The target is Gp29, a protein from Loessnervirus. Its binding site is a set of strands and adjoining loops that offer backbone hydrogen bonds, exposed hydrophobic side chains and several positive charges.

Target sequence: MPTLMVTSSEVDASKFVGGEIIYHTDRQHYYQIINRCSGKGPNGWLEGWTYVRVKDLFGNQTAFEVDCDPDKFKMYFRPDESFDSDWSLIRAVIL

The starting design is a 91-residue minibinder: PPRLIMFKKGNINIYIFIDGSKIRIEVYLVDPDEEFEDDAESRTVEGEYPIDLDDEDEVYEAAEKIAEENRDKLEEFGGFDSDFKNLDWIN

The two are predicted to dock like this:
């Protein structure tokens, strides 16, 4: 299925499936959603997503690649409820 | 699903990612003046152990063994502590 370009003012993490491109307004960085994950916090397990920083390869949002040195790869985690209005959906995944 | 356990010690953040028998430890040196962790200096090490994800002691023991096997890389972060059971959680 082809991937559609989408921009919105609101991200709904419950609708992620992996592969989406999202954007953080204050950091001005793109990220790609990787996997559903359970994160252990001080008050128990939190459901959320792992993600990695990606860069817009050509500056026109048509292609993205991982934005890190290979020996310094970073995997991030964010609980569902922590995806606030600073995040926007750039590219959805259609299964 | 994969699981993540997060600790900190001083300016060192430690993330243990668990996916089946695979364990990845990411260690970040967090500058308290940095707004986002994206620019933090980090180290990543990996190992594979047959563990019971519901047994936290097994997870910690496996992670400690992976950290010991990679001590040289991780000791570059001068506050790193592989005694994960006694570390503070990241809230």
């Amino acid at each position: 299925m082809p991937t559609l370009m989408v921009t919105s003012s609101e991200v709904d993490a419950s609708k992620f499936v992996g592969g989406e491109i999202i954007y953080h307004t204050d950091r001005q960085h793109y990220y790609q959603i990787i996997n559903r994950c359970s994160g252990k916090g001080p008050n128990g397990w939190l459901e959320g997503w792992t993600y990695v920083r990606v860069k817009d390869l050509f500056g026109n949002q048509t292609a993205f690649e991982v934005d890190c040195d290979p020996d310094k790869f970073k995997m991030y985690f964010r609980p569902d409820e922590s995806f606030d209005s600073d995040w926007s959906l750039i590219r959805a995944v259609i299964l | 699903p994969p699981r993540l356990i997060m600790f900190k010690k001083g300016n060192i953040n430690i993330y243990i990612f668990i996916d089946g028998s695979k364990i990845r430890i990411e260690v970040y040196l967090v500058d308290p003046d940095e707004e986002f962790e994206d620019d933090a200096e980090s180290r990543t090490v990996e190992g594979e152990y047959p563990i019971d994800l519901d047994d936290e002691d097994e997870v910690y023991e496996a992670a400690e063994k992976i950290a010991e096997e990679n001590r040289d890389k991780l000791e570059e972060f001068g506050g790193f502590d592989s005694d994960f059971k006694n570390l503070d959680w990241i809230n």

Nothing here was measured; the structures and the effects on binding are all computed predictions.

At the start, the binder's Pro2 and Leu4 pair backbone to backbone with the target at Ser38 and Lys40. The binder's second and third strands cover target Met75, and its loop residue Asp38 reaches target Arg27 and Arg53.

The first design combines Leu4 to Val with Glu26 to Leu, which likely favors complex formation, and it becomes the running best. On the first strand, Val4 keeps the backbone hydrogen bonds and the contact with target Phe77 while adding Cys37, and binder Met6 settles against target Gly39 and Phe77. On the third strand, Leu26 gives up glutamate's hydrogen bond to the target's Met75 backbone and only grazes Phe73 and Met75. This design alone cannot separate the two effects.

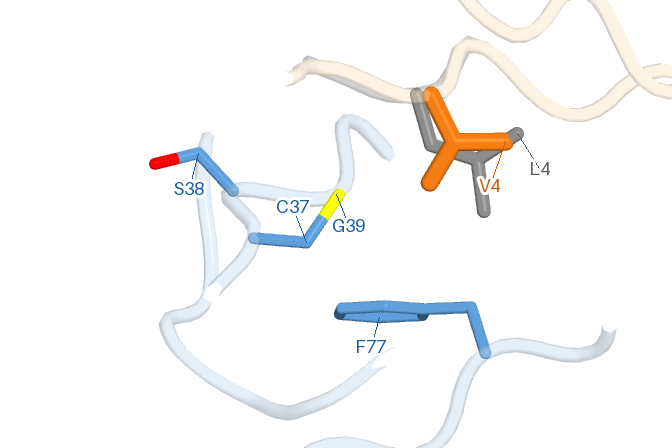
Leu4 to Val, with the old side chain in gray, the new one in orange, and target Cys37, Ser38, Gly39 and Phe77 in blue. Only one of the repeated predictions is pictured each time, with dashes for its possible hydrogen bonds; the description keeps to bonds found in a majority of the models.

Next is Met6 to Gln, probably indistinguishable from the running best. Methionine lies against target Gly39 and Phe77, whereas the similarly long but polar glutamine just brushes Phe77. The thinner contact has no evident cost, and Met6 stays.

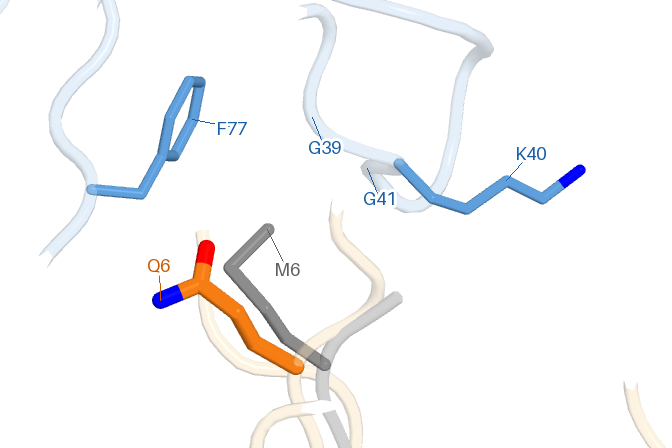
Met6 to Gln, beside target Gly39, Lys40, Gly41 and Phe77.

For Arg24 to Glu, the prediction is a neutral change. This third-strand arginine makes only glancing contact with target Phe73 and Met75, and glutamate makes none that lasts. There seems to be little to lose by reversing the charge, and Arg24 is retained.

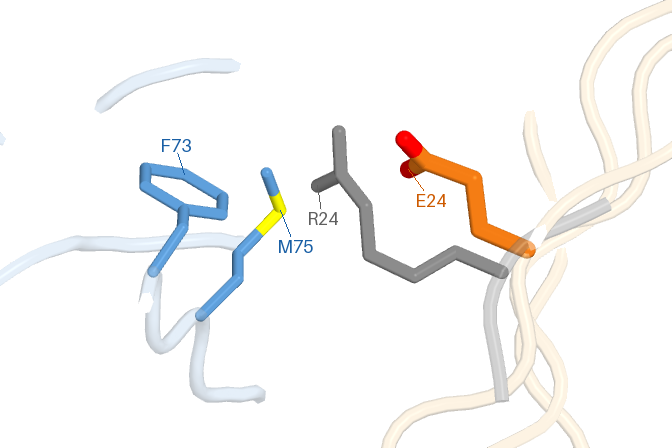
Arg24 to Glu, near target Phe73 and Met75.

Bearing the Leu26 to Glu substitution, the binder is predicted to bind more strongly, and this becomes the running best. Where leucine hardly met the target, the restored glutamate lies along Lys74 and Met75 and hydrogen bonds to the Met75 backbone. The binder now differs from the start only at Val4, which isolates valine as a modelled improvement over leucine. Its preference for strands and its fit against target Cys37 may both contribute.

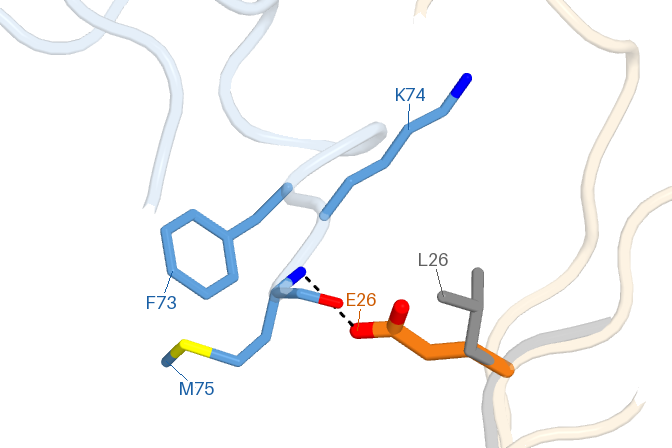
Leu26 to Glu, with target Phe73, Lys74 and Met75.

With Val4 to Leu and Phe17 to Pro evaluated together, the result is a far looser binder in the prediction. No reliable bound arrangement emerges, so there are no new contacts to read. Phe17 had rested on target Thr50 and Met75 from the second strand, and proline removes both the aromatic ring and a backbone NH used in strand pairing. Proline is the likelier culprit, since the start forms an interface with Leu4, but it is not tested alone. Neither substitution is kept.

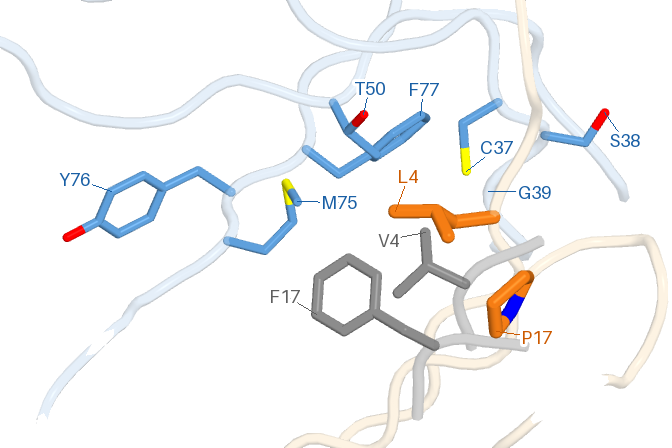
Val4 to Leu and Phe17 to Pro, laid onto the earlier design's pose, with target Cys37, Thr50, Met75 and Phe77.

Asp38 to Leu likely disfavors complex formation. In the running best, the aspartate forms a salt bridge with target Arg53, a hydrogen bond with Tyr31 and, through its backbone, another with Lys74. Leucine loses all of these and simply leans on target Arg27. A hydrocarbon seems a poor match for this polar, positive patch, so Asp38 stays.

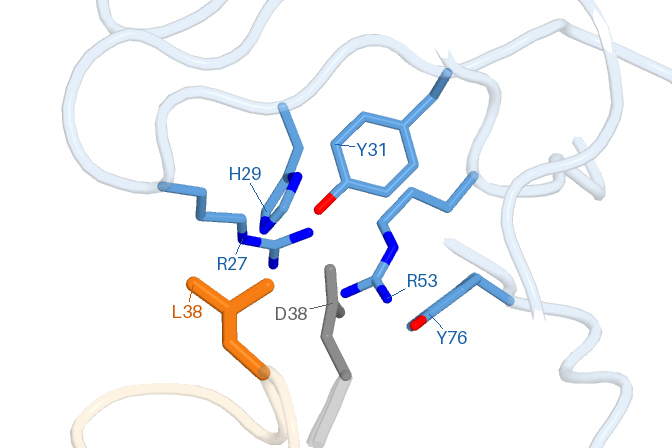
Asp38 to Leu, among target Arg27, Tyr31, Arg53 and Tyr76.

The pairing of Glu26 to Tyr with Tyr28 to Ser is probably looser than the running best, and is set aside. Tyr26 still touches target Lys74 but loses both the packing and the hydrogen bond at Met75. Along the same strand, the short Ser28 no longer reaches target Lys74. Either loss could account for the result.

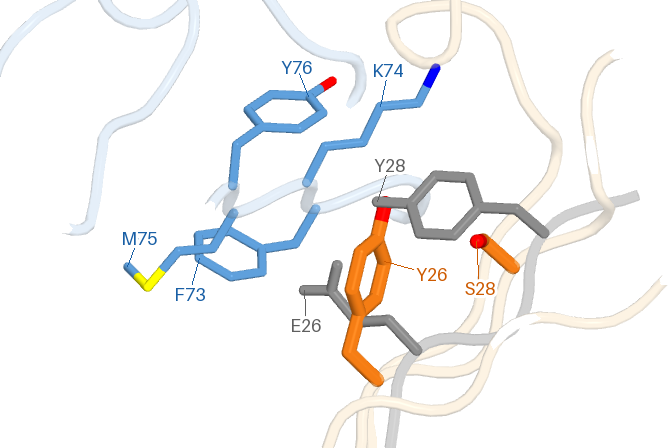
Glu26 to Tyr and Tyr28 to Ser, opposite target Phe73, Lys74, Met75 and Tyr76.

Arg3 to Ala amounts to a neutral change in the model. Alanine contacts target Trp45 just as arginine does, suggesting that the long, charged end of this first-strand side chain adds little. The running best keeps Arg3.

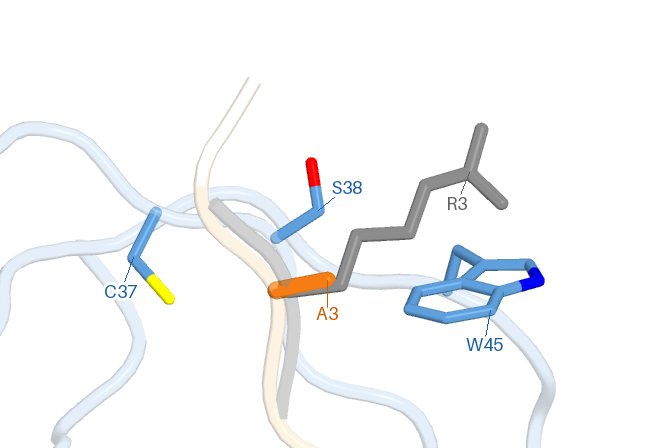
Arg3 to Ala, with target Cys37, Ser38 and Trp45.

Carrying Val4 to Ile, the binder is expected to bind less strongly. Isoleucine has the same packing against target Cys37 and Phe77 and the same backbone bonds to Ser38 and Lys40, so the contacts do not explain the drop. Both leucine and isoleucine are one carbon larger than valine, which hints at limited room. Val4 remains.

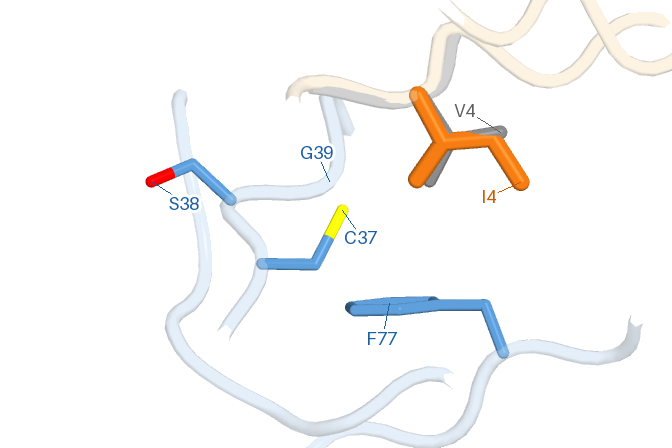
Val4 to Ile, against target Cys37, Ser38, Gly39 and Phe77.

The next design tests Pro2 to Thr with Glu26 to Trp, and it is modelled as a looser binder than the running best. Near the N-terminus, Thr2 preserves the backbone bond to target Ser38 and adds contact with Cys37. Trp26 spreads over target Phe73, Lys74 and Met75 but lacks glutamate's hydrogen bond. That bond is also missing with leucine and tyrosine, making it a plausible cause, though Thr2 cannot be cleared. Both substitutions are dropped.

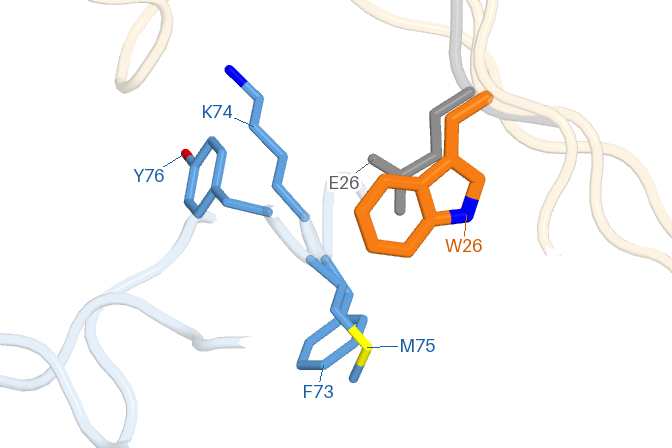
Glu26 to Trp, alongside target Phe73, Lys74, Met75 and Tyr76.

Tyr60 to Met likely leaves complex formation unaffected. From the binder's helix, tyrosine only skims target Lys40, and methionine has no persistent contact. Binder Ile5 also loses its touch on that lysine, without apparent penalty. The position looks peripheral, and Tyr60 is kept.

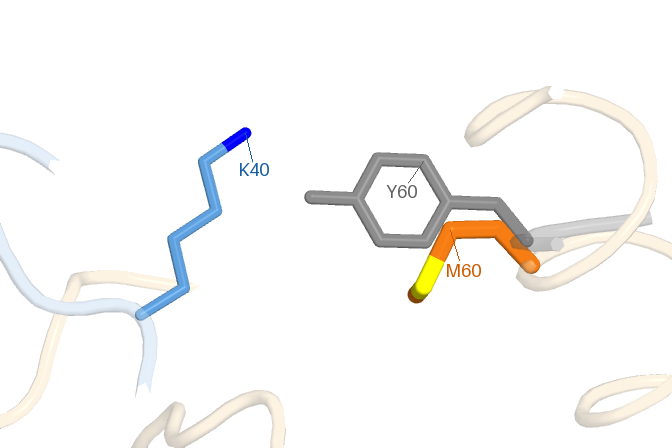
Tyr60 to Met, near target Lys40.

Then comes Arg3 to Tyr, probably on a par with the running best. The ring keeps the contact with target Trp45 and adds Ser38, with no evident benefit. Arginine, alanine and tyrosine all fare alike, so this position appears permissive, and Arg3 stays.

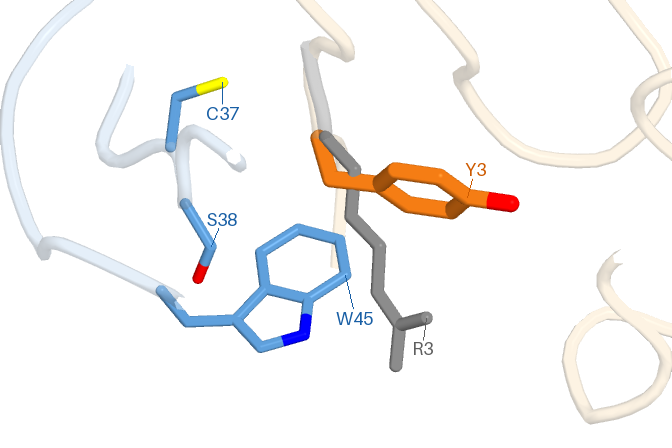
Arg3 to Tyr, beside target Cys37, Ser38 and Trp45.

The computed verdict on Met6 to Ala is a setback. Methionine here covers target Gly39, Lys40 and Phe77, and alanine holds on to none of them. Since glutamine was tolerated, the position seems to need reach more than methionine's particular chemistry. Met6 is retained.

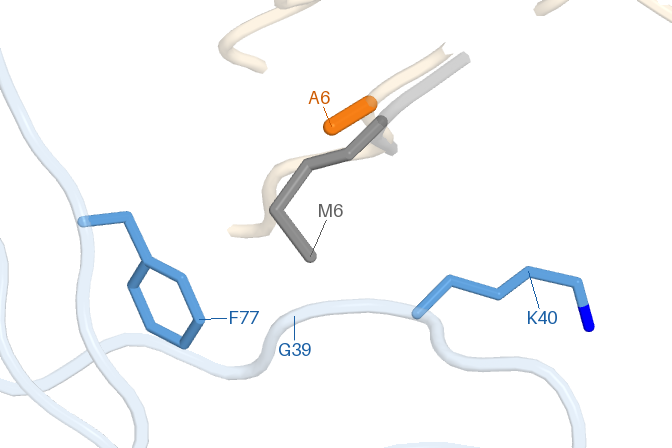
Met6 to Ala, with target Gly39, Lys40 and Phe77.

With the Asp38 to Glu substitution, the binder is predicted to hold the target more strongly, giving a new running best. Glutamate keeps the links to target Tyr31 and Arg53, and adds a salt bridge to Arg27 and packing against Tyr76. The extra methylene plausibly lets the carboxylate serve both arginines. Its neighbors adjust too: binder Asp39 loses a salt bridge to target Arg53, and binder Ser42 gains a hydrogen bond to target Lys74 as the Ala40 backbone loses one.

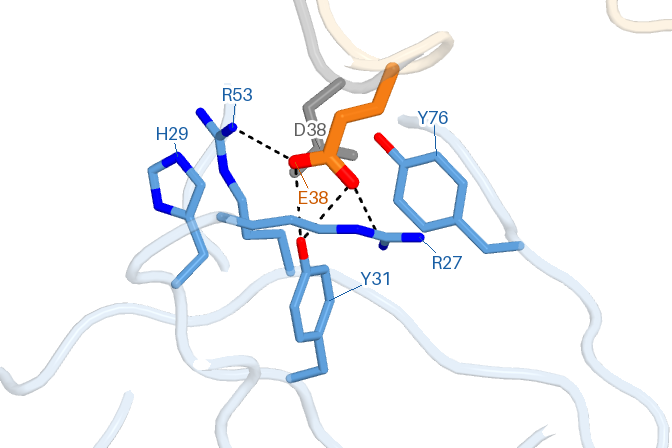
Asp38 to Glu, among target Arg27, Tyr31, Arg53 and Tyr76.

When Ile5 to Tyr is evaluated, the resulting binder is modelled as tighter than the running best, and replaces it. Isoleucine touches only target Lys40, while tyrosine reaches from the first strand to both Lys40 and Trp45. An aromatic ring suits the lysine's aliphatic stem and the indole, and this broader packing apparently outweighs binder Met6 losing its backbone bond and contact with target Lys40.

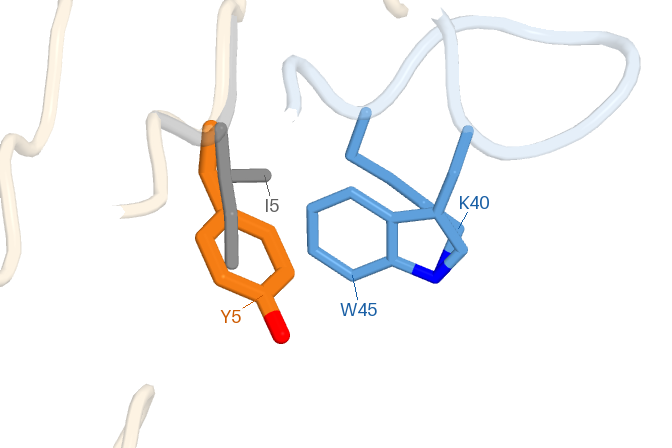
Ile5 to Tyr, with target Lys40 and Trp45.

Phe36 to His together with Ala40 to Glu likely disfavors complex formation by a large margin. Both lie in the binder loop that carries Glu38. His36 meets target Asp26 and Arg27 as phenylalanine did, Glu40 grazes target Lys74 where alanine had no stable contact, and binder Thr44 gains a hydrogen bond to the target's Phe73 backbone. These contacts do not explain so large a drop, and neither substitution can be singled out or is carried forward.

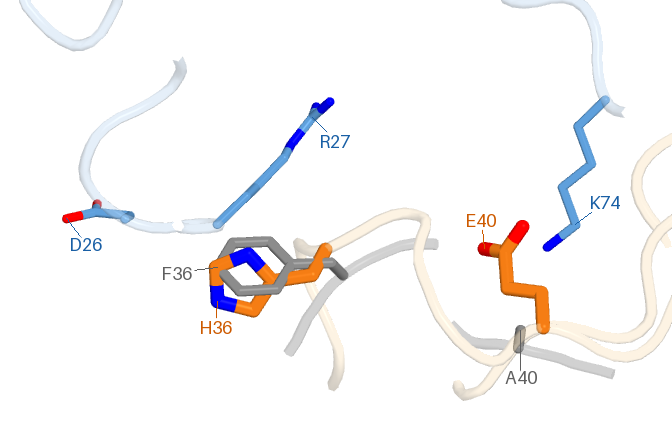
Phe36 to His and Ala40 to Glu, near target Asp26, Arg27 and Lys74.

The best design overall carries Leu4 to Val, Ile5 to Tyr and Asp38 to Glu. It is predicted to bind far better than the start, with a confidently modelled interface.

Its sequence is: PPRVYMFKKGNINIYIFIDGSKIRIEVYLVDPDEEFEEDAESRTVEGEYPIDLDDEDEVYEAAEKIAEENRDKLEEFGGFDSDFKNLDWIN

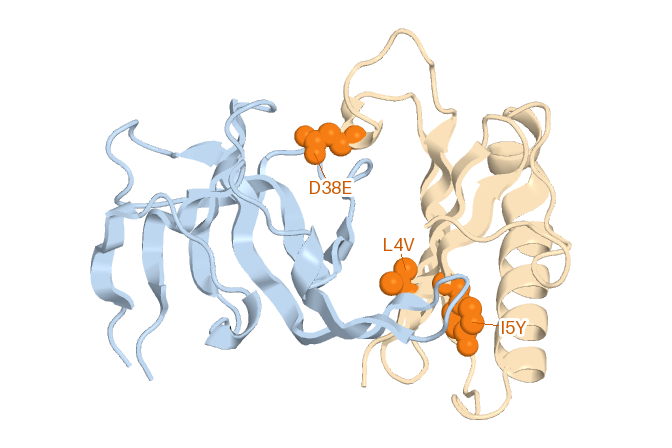
The whole final complex, with the target in pale blue, the binder in pale orange and the side chains that differ from the start as orange spheres.

The predictions favor a binder whose first strand pairs with the target backbone at Ser38 and Lys40. On that strand they prefer a compact valine at position 4 against target Cys37 and Phe77, a tyrosine at 5 across target Lys40 and Trp45, and a long side chain such as methionine or glutamine at 6. They also favor two glutamates, one at binder position 26 to hydrogen bond with the target's Met75 backbone, and one at 38 to engage target Arg27, Tyr31 and Arg53. Binder positions 3, 24 and 60 tolerate the substitutions tried.

The things to avoid in the binder are leucine or isoleucine at 4, alanine at 6, and leucine in place of either acid. On the less direct evidence of paired substitutions, the predictions also favor keeping Phe17, Tyr28, Phe36 and Ala40, and keeping aromatic rings out of position 26.